How does a binder grip a surface where greasy side chains lie right beside acids, amides and exposed backbone? Covering the nonpolar parts pays, but any polar group buried along the way needs a partner to replace the water it loses. That is the problem posed by this site, formed from helices and loops of a Myb/SANT-like DNA-binding domain-containing protein of Pleurodeles waltl.

Target sequence: MARASGERAPAFTAQELEKLVDGDLPQYTLFYGPPDQQVSAHQKKDIWRAIAKDVRTLGVHHRRSTHCRKRWEDIRRWSKKTAEAQLGMASQRGRGARRTMTPLMFRILAVAYPELDGRLRESQQT

Our binder is a nanobody, and its starting sequence is: QVQLQESGGGSVQPGGSLTLSCAASGYSISYFDIGWFRQAPGKENEGVAAISRYLGYTTYADSVKGRFTISRDNAKDTVYLRMNSLKPEDTAIYYCASLLVFTLRPNPRDYWGQGTQVTVSS

This is the structural model for those sequences.
């Protein structure tokens, strides 16, 4: 249900997204790496609380840790899908705007999906 | 852009101890995940220890577990590597780096310091 004016949390700004990714991307191995390199579920929650605290220093909105984690998961997924579309790996709708990789998405791809990152670099033939 | 400077290297006999320091300038060390790496002559660069900026989580190479301790002092903008029970095979140039990803795998795109020599010999 959409909230009336001022009740719906605003979309993350570009600055908030940069801060979010600056915090969580270096922790990728601790979140998603081999089991013996991951931290516990409790530690993951503590890290997300710390990341959310960092994001809140921008003074834009009171972002909770669960919202930061979900936003990260969404932009990570979106980065993968955008890369796949640019490489022609997924069917594209016959209409609509083309997806565009952003610098932030490239940062995410390089860490989370290095094979796709490599494929995109190869596709940049001269 | 962060600048890192290592110090504390030197020569020591086997079984001895040294503590390396990695000092940041231009930015607070609290904003970075820091790793220590080493390269012996003729060998590949290898990760030694790393410390996360969150919760102080640490990881170590198997070859140094129980002998080396990484720690962080945010008030002094410094990360330390305390090395005990040193062996001749620990001889190397030691580098600290600001990590793009928290891992012991060397990454040329990390932000590297200039290195400090550690020599362990009788």
């Amino acid at each position: 249900m959409a909230r009336a004016s001022g009740e719906r949390a605003p979309a993350f700004t570009a600055q908030e997204l940069e801060k979010l990714v600056d915090g969580d991307l270096p922790q990728y191995t601790l979140f998603y790496g081999p089991p013996d390199q991951q931290v516990s579920a409790h530690q993951k929650k503590d890290i997300w609380r710390a990341i959310a605290k960092d994001v809140r220093t921008l003074g834009v909105h009171h972002r909770r840790s669960t919202h930061c984690r979900k936003r990260w998961e969404d932009i990570r997924r979106w980065s993968k899908k955008t890369a796949e579309a640019q490489l022609g790996m997924a069917s594209q709708r016959g209409r609509g705007a083309r997806r565009t990789m952003t610098p932030l998405m490239f940062r995410i791809l390089a860490v989370a999906y290095p094979e796709l990152d490599g494929r995109l670099r190869e596709s940049q033939q001269t | 852009q962060v600048q890192l400077q290592e110090s504390g290297g030197g020569s020591v006999q086997p079984g001895g101890s040294l503590t390396l320091s990695c000092a940041a300038s231009g930015y607070s060390i609290s904003y970075f995940d820091i790793g220590w790496f080493r390269q012996a002559p003729g060998k590949e660069n290898e990760g030694v220890a790393a410390i996360s900026r969150y919760l102080g989580y640490t990881t170590y190479a198997d070859s140094v577990k129980g002998r080396f301790t990484i720690s962080r002092d945010n008030a002094k903008d410094t990360v330390y590597l305390r090395m005990n029970s040193l062996k001749p095979e620990d001889t190397a140039i030691y580098y600290c780096a600001s990590l793009l990803v928290f891992t012991l795998r060397p990454n040329p795109r990390d932000y590297w310091g200039q290195g400090t020599q550690v020599t362990v010999s009788s």

Residues are numbered sequentially along each chain, without an antibody numbering scheme. All structures and binding outcomes here are computed, and none has been measured. Each candidate is made from, and compared with, the current lead, initially the starting design.

## Leucine 55 to glycine

The binder's Leu55, in CDR2, lies against the target's Gln43, Asp46 and Ile47. Does the glycine candidate retain less affinity than the current lead?

Prediction: Yes, it retains less. No reliable bound arrangement emerges, probably because glycine leaves this stretch of helix uncovered and loosens the loop. We keep leucine.

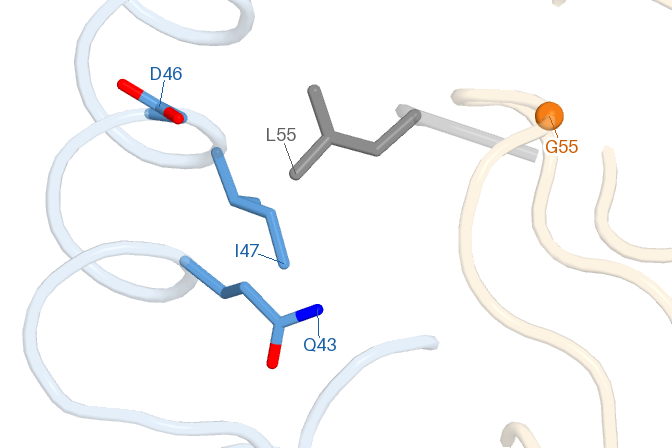
Leucine 55 to glycine, overlaid on the earlier pose near Gln43, Asp46 and Ile47, with the old side chain gray, the new residue orange and the target blue. Each close-up shows one of several predicted models, with close polar atoms joined by dashes; some don't hold up in repeat predictions, and the text doesn't count them.

## Glycine 56 to asparagine, valine 101 to isoleucine

The binder's Gly56, in CDR2, has no consistent target contact, while Val101, in CDR3, rests on the target's Val111. What's the verdict on this pair?

Prediction: Very favourable, with much stronger binding. Ile101 still meets Val111, Asn56 finds no lasting partner, and the binder's Arg53 now touches the target's Pro26. We cannot yet divide the credit, and both mutations enter the current lead.

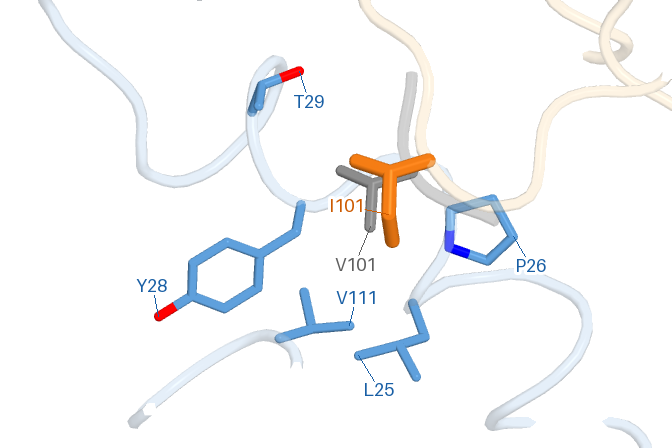
Valine 101 to isoleucine, with the target's Leu25, Pro26, Thr29 and Val111.

## Isoleucine 101 to valine

The binder's Ile101 sits against the target's Val111. If we return to valine, one carbon smaller, do we lose affinity?

Prediction: No, affinity is about the same. Valine still reaches Val111, although the contact between Arg53 and the target's Pro26 disappears. This points to Asn56 as the main source of the earlier gain. Its contacts offer no explanation, but it may steady the shape of CDR2. The current lead keeps Ile101.

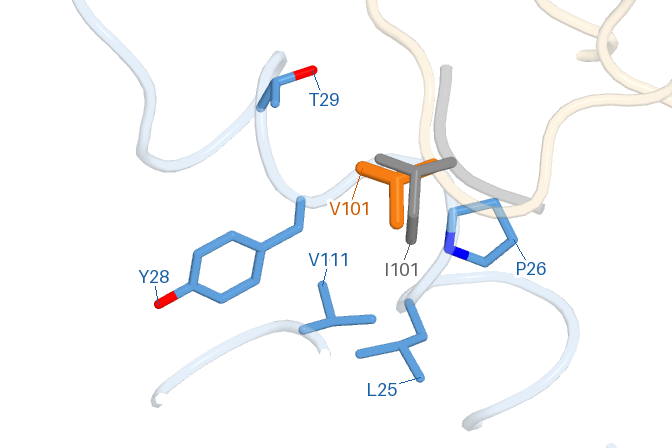
Isoleucine 101 to valine, with the target's Leu25, Pro26, Thr29 and Val111.

## Phenylalanine 102 to aspartate

The binder's Phe102, in CDR3, covers the target's Leu30 and makes backbone hydrogen bonds with Pro26 and Thr29. Does an aspartate candidate retain less affinity?

Prediction: Yes, far less. The complex has no dependable pose, plausibly because a carboxylate is costly to bury against leucine. Phenylalanine stays.

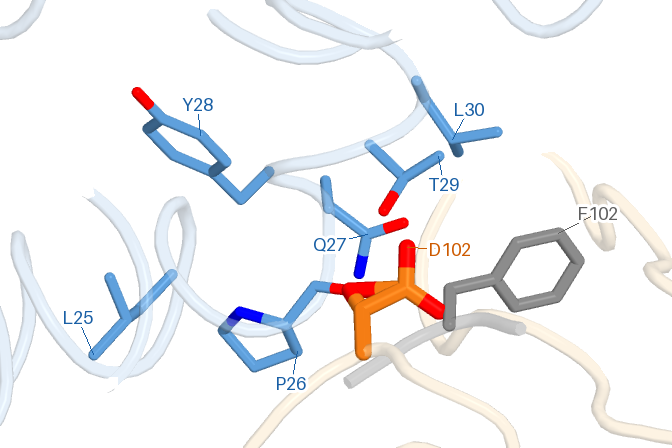
Phenylalanine 102 to aspartate, with the target's Pro26, Thr29 and Leu30.

## Phenylalanine 102 to tryptophan

Consider the same binder ring on the target's Leu30. What's the verdict on a larger aromatic?

Prediction: Unfavourable, with much weaker binding. The binder's placement becomes uncertain. The indole may be too bulky to fit while the backbone stays within hydrogen-bonding distance of the target. We retain Phe102.

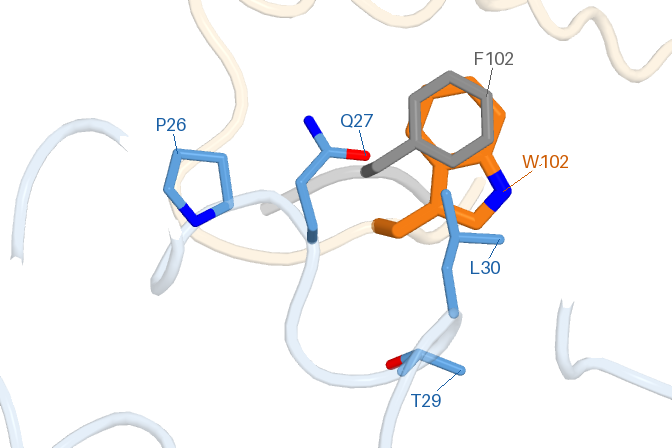
Phenylalanine 102 to tryptophan, with the target's Pro26, Gln27, Thr29 and Leu30.

## Tyrosine 57 to histidine

In CDR2, the binder's Tyr57 leans on the target's Leu30 and Val39. If we put histidine here, do we lose affinity?

Prediction: Yes, affinity falls. Histidine touches both residues, but its smaller, more polar ring probably shields them less well. Tyrosine remains.

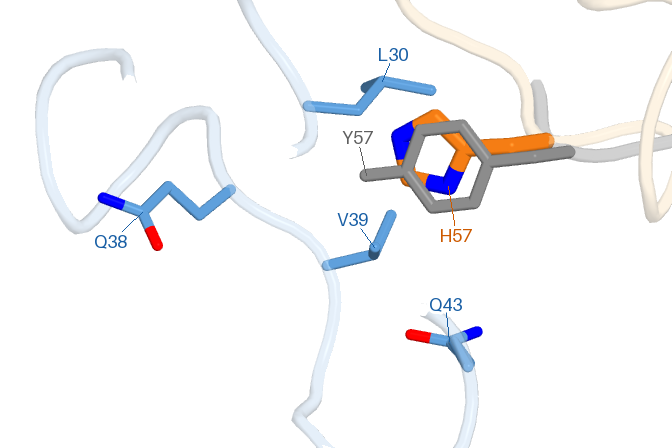
Tyrosine 57 to histidine, with the target's Leu30, Gln38, Val39 and Gln43.

## Tyrosine 54 to leucine, isoleucine 101 to threonine

The binder's Tyr54, in CDR2, nestles among the target's Gln27, Ile47, Ala50 and Ile51 and hydrogen-bonds to the target's Asp54. The binder's Ile101 meets Val111. Does the double mutant retain less affinity?

Prediction: Yes, much less. No convincing pose is found. Leucine cannot make tyrosine's hydrogen bond, and threonine brings a hydroxyl to a nonpolar contact, so either could be responsible. Neither is adopted.

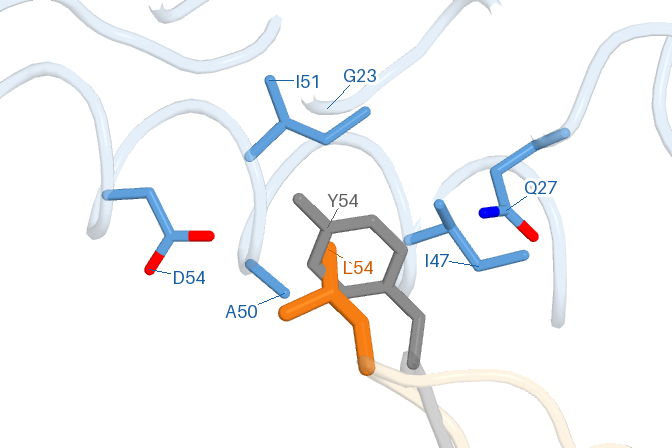
Tyrosine 54 to leucine, overlaid on the earlier pose among the target's Gln27, Ile47, Ala50, Ile51 and Asp54.

## Arginine 53 to aspartate

The binder's Arg53, in CDR2, hydrogen-bonds to the backbone of the target's Asp22 and touches Pro26. What's the verdict on reversing its charge?

Prediction: Strongly unfavourable, with far weaker binding. The model cannot place the binder with confidence. Aspartate is short, cannot donate that hydrogen bond, and is probably repelled by the target's Asp22 and Asp54. Arginine stays.

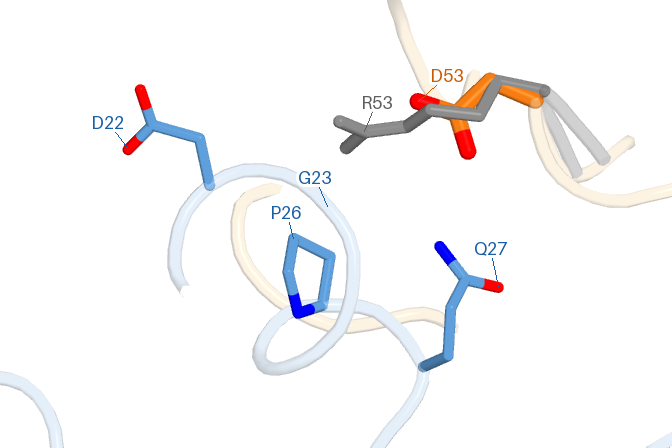
Arginine 53 to aspartate, overlaid on the earlier pose beside the target's Asp22, Gly23, Pro26 and Gln27.

## Phenylalanine 102 to leucine

The binder's Phe102 combines packing on the target's Leu30 with backbone bonds to Pro26 and Thr29. If we substitute leucine, do we lose affinity?

Prediction: Yes, affinity drops. Leucine keeps the Pro26 bond and the Leu30 contact, but the Thr29 bond goes, and Arg53 leaves Pro26. A branched chain seems to seat the loop less well than a flat ring. The current lead stands.

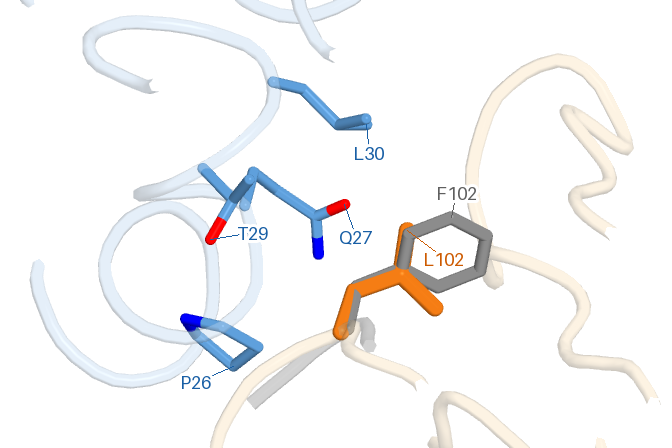
Phenylalanine 102 to leucine, with the target's Pro26, Gln27, Thr29 and Leu30.

## Tyrosine 54 to threonine, leucine 100 to tyrosine

The binder's Tyr54 reaches across the target's Ile47, Ala50 and Ile51 to Asp54, whereas Leu100, in CDR3, only grazes Pro26. Does this candidate retain less affinity?

Prediction: Yes, a great deal less. There is no trustworthy pose. Threonine is probably too short to stand in for tyrosine, though the added bulk at position 100 could also interfere. Both mutations are dropped.

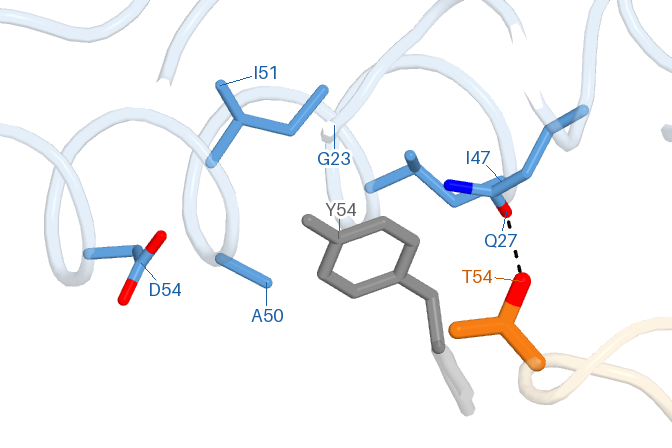
Tyrosine 54 to threonine, with the target's Gln27, Ile47, Ala50, Ile51 and Asp54.

## Tyrosine 54 to leucine

The binder's Tyr54 offers its ring to the target's nonpolar patch around Ile47 and its hydroxyl to Asp54. What's the verdict on leucine alone?

Prediction: Unfavourable, with far weaker binding. The pose is again unresolved, so this mutation suffices to explain the earlier loss alongside Thr101. Hydrophobicity alone appears inadequate without the ring's shape or the hydroxyl's bond. We keep tyrosine.

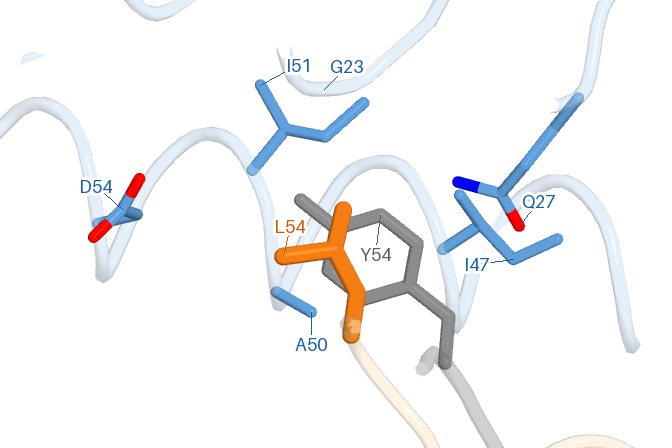
Tyrosine 54 to leucine, with the target's Gly23, Gln27, Ile47, Ala50, Ile51 and Asp54.

## Isoleucine 101 to glycine

The binder's Ile101 has one packing partner, the target's Val111. If we remove the side chain, do we lose affinity?

Prediction: Yes, affinity falls steeply. No clear binding mode survives. Since valine serves about as well as isoleucine, a branched nonpolar group seems to be what counts, covering Val111 and perhaps stiffening CDR3. Isoleucine remains.

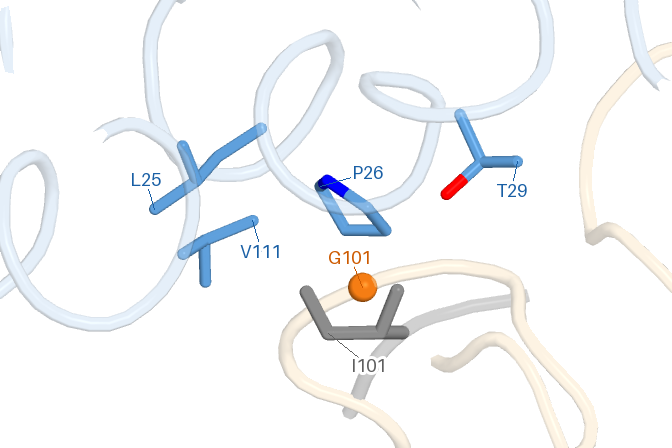
Isoleucine 101 to glycine, with the target's Leu25, Pro26, Thr29 and Val111.

## Leucine 55 to glutamine, leucine 100 to valine

The binder's Leu55 contacts the target's Gln43, Asp46 and Ile47, and Leu100 just brushes Pro26. Does this pair retain less affinity?

Prediction: Yes, far less. The docking becomes unreliable. A polar amide may cover Ile47 poorly, but valine could also disturb CDR3, and we cannot separate the two effects. Both leucines stay.

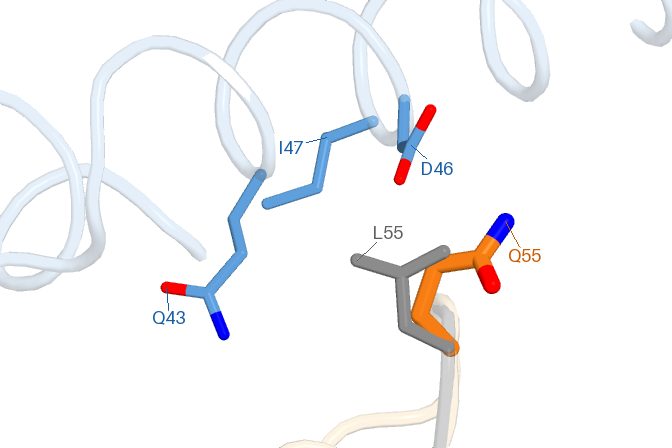
Leucine 55 to glutamine, with the target's Gln43, Asp46 and Ile47.

## Aspartate 33 to asparagine

In CDR1, the binder's Asp33 hydrogen-bonds to the target's Gln27. What's the verdict on the neutral amide?

Prediction: Favourable, as binding improves. Asn33 bonds instead to the backbone of the target's Pro26, and the binder's Arg53 forms a salt bridge with the target's Asp54. Arg53 gives up Pro26, and the binder's Ser52 loses a hydrogen bond to Gln27. Unlike aspartate, asparagine can donate to a backbone carbonyl, and removing the charge may free the arginine for its new partner. Asn33 joins the current lead.

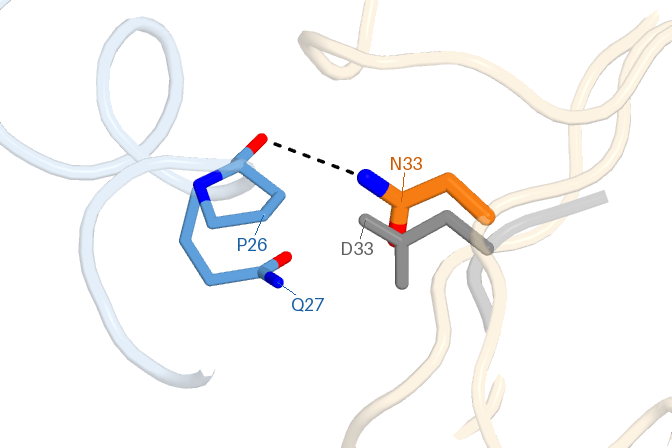
Aspartate 33 to asparagine, with the target's Pro26 and Gln27.

## Phenylalanine 102 to methionine

The binder's Phe102 still rests on the target's Leu30, its backbone bonded to Pro26 and Thr29. If we try flexible methionine, do we lose affinity?

Prediction: Yes, affinity falls. All three interactions persist, so the contacts alone do not explain the loss. A rigid ring may simply fit more snugly. Phenylalanine is retained.

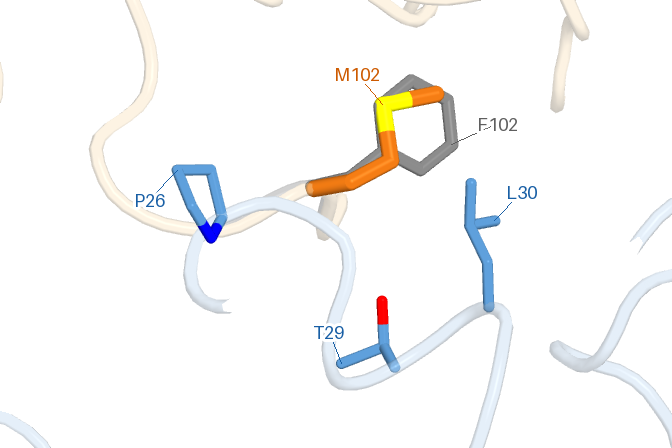
Phenylalanine 102 to methionine, with the target's Pro26, Thr29 and Leu30.

## Leucine 55 to phenylalanine

The binder's Leu55 lies along the target helix bearing Gln43, Asp46 and Ile47. Does a phenylalanine candidate retain less affinity?

Prediction: No, it holds more. Phe55 covers Asp46, Ile47 and now Ala50, while the binder's Tyr57 trades Leu30 for Gln43 and Ile47. The two rings probably cover this helix more completely, which fits the loss seen with glycine. Phe55 is carried forward.

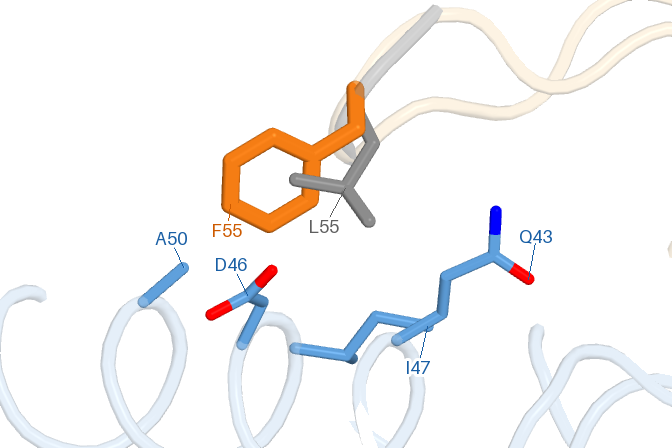
Leucine 55 to phenylalanine, with the target's Gln43, Asp46, Ile47 and Ala50.

## What does this target want?

The best design is this last candidate, which carries Asn33, Phe55, Asn56 and Ile101. Its modelled interface is confident, and it is predicted to bind far better than the starting design.

Final sequence: QVQLQESGGGSVQPGGSLTLSCAASGYSISYFNIGWFRQAPGKENEGVAAISRYFNYTTYADSVKGRFTISRDNAKDTVYLRMNSLKPEDTAIYYCASLLIFTLRPNPRDYWGQGTQVTVSS

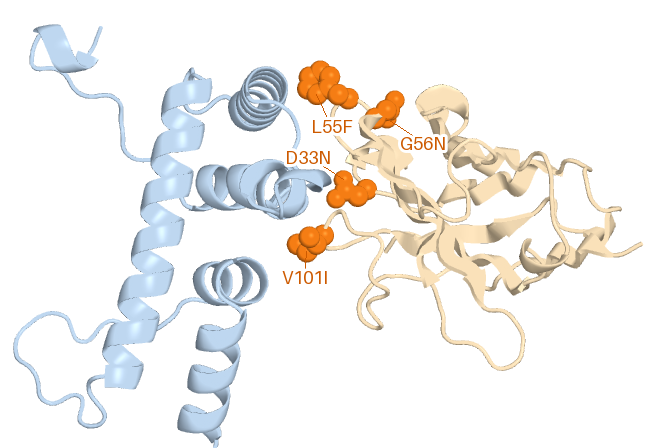
The final complex, with the target pale blue, the binder pale orange and side chains that differ from the start as orange spheres.

The predictions favour three aromatic rings in the binder's CDR2, all meeting the target's Ile47: Tyr54, which also hydrogen-bonds to the target's Asp54, along with Phe55 and Tyr57. In CDR3 they favour isoleucine or valine at 101 against the target's Val111, and phenylalanine at 102 over Leu30, with its backbone bonded to Pro26 and Thr29. Among the binder's polar positions, they prefer arginine at 53 near the target's acids, a neutral donor at 33 for the Pro26 backbone, and apparently asparagine at 56, despite its lack of steady contact.

They argue against negative charge at binder positions 33, 53 and 102, glycine at 55 or 101, and smaller substitutes for the tyrosines at 54 and 57. At 102, even tryptophan, leucine and methionine lower predicted binding, so shape appears to matter as much as nonpolar character.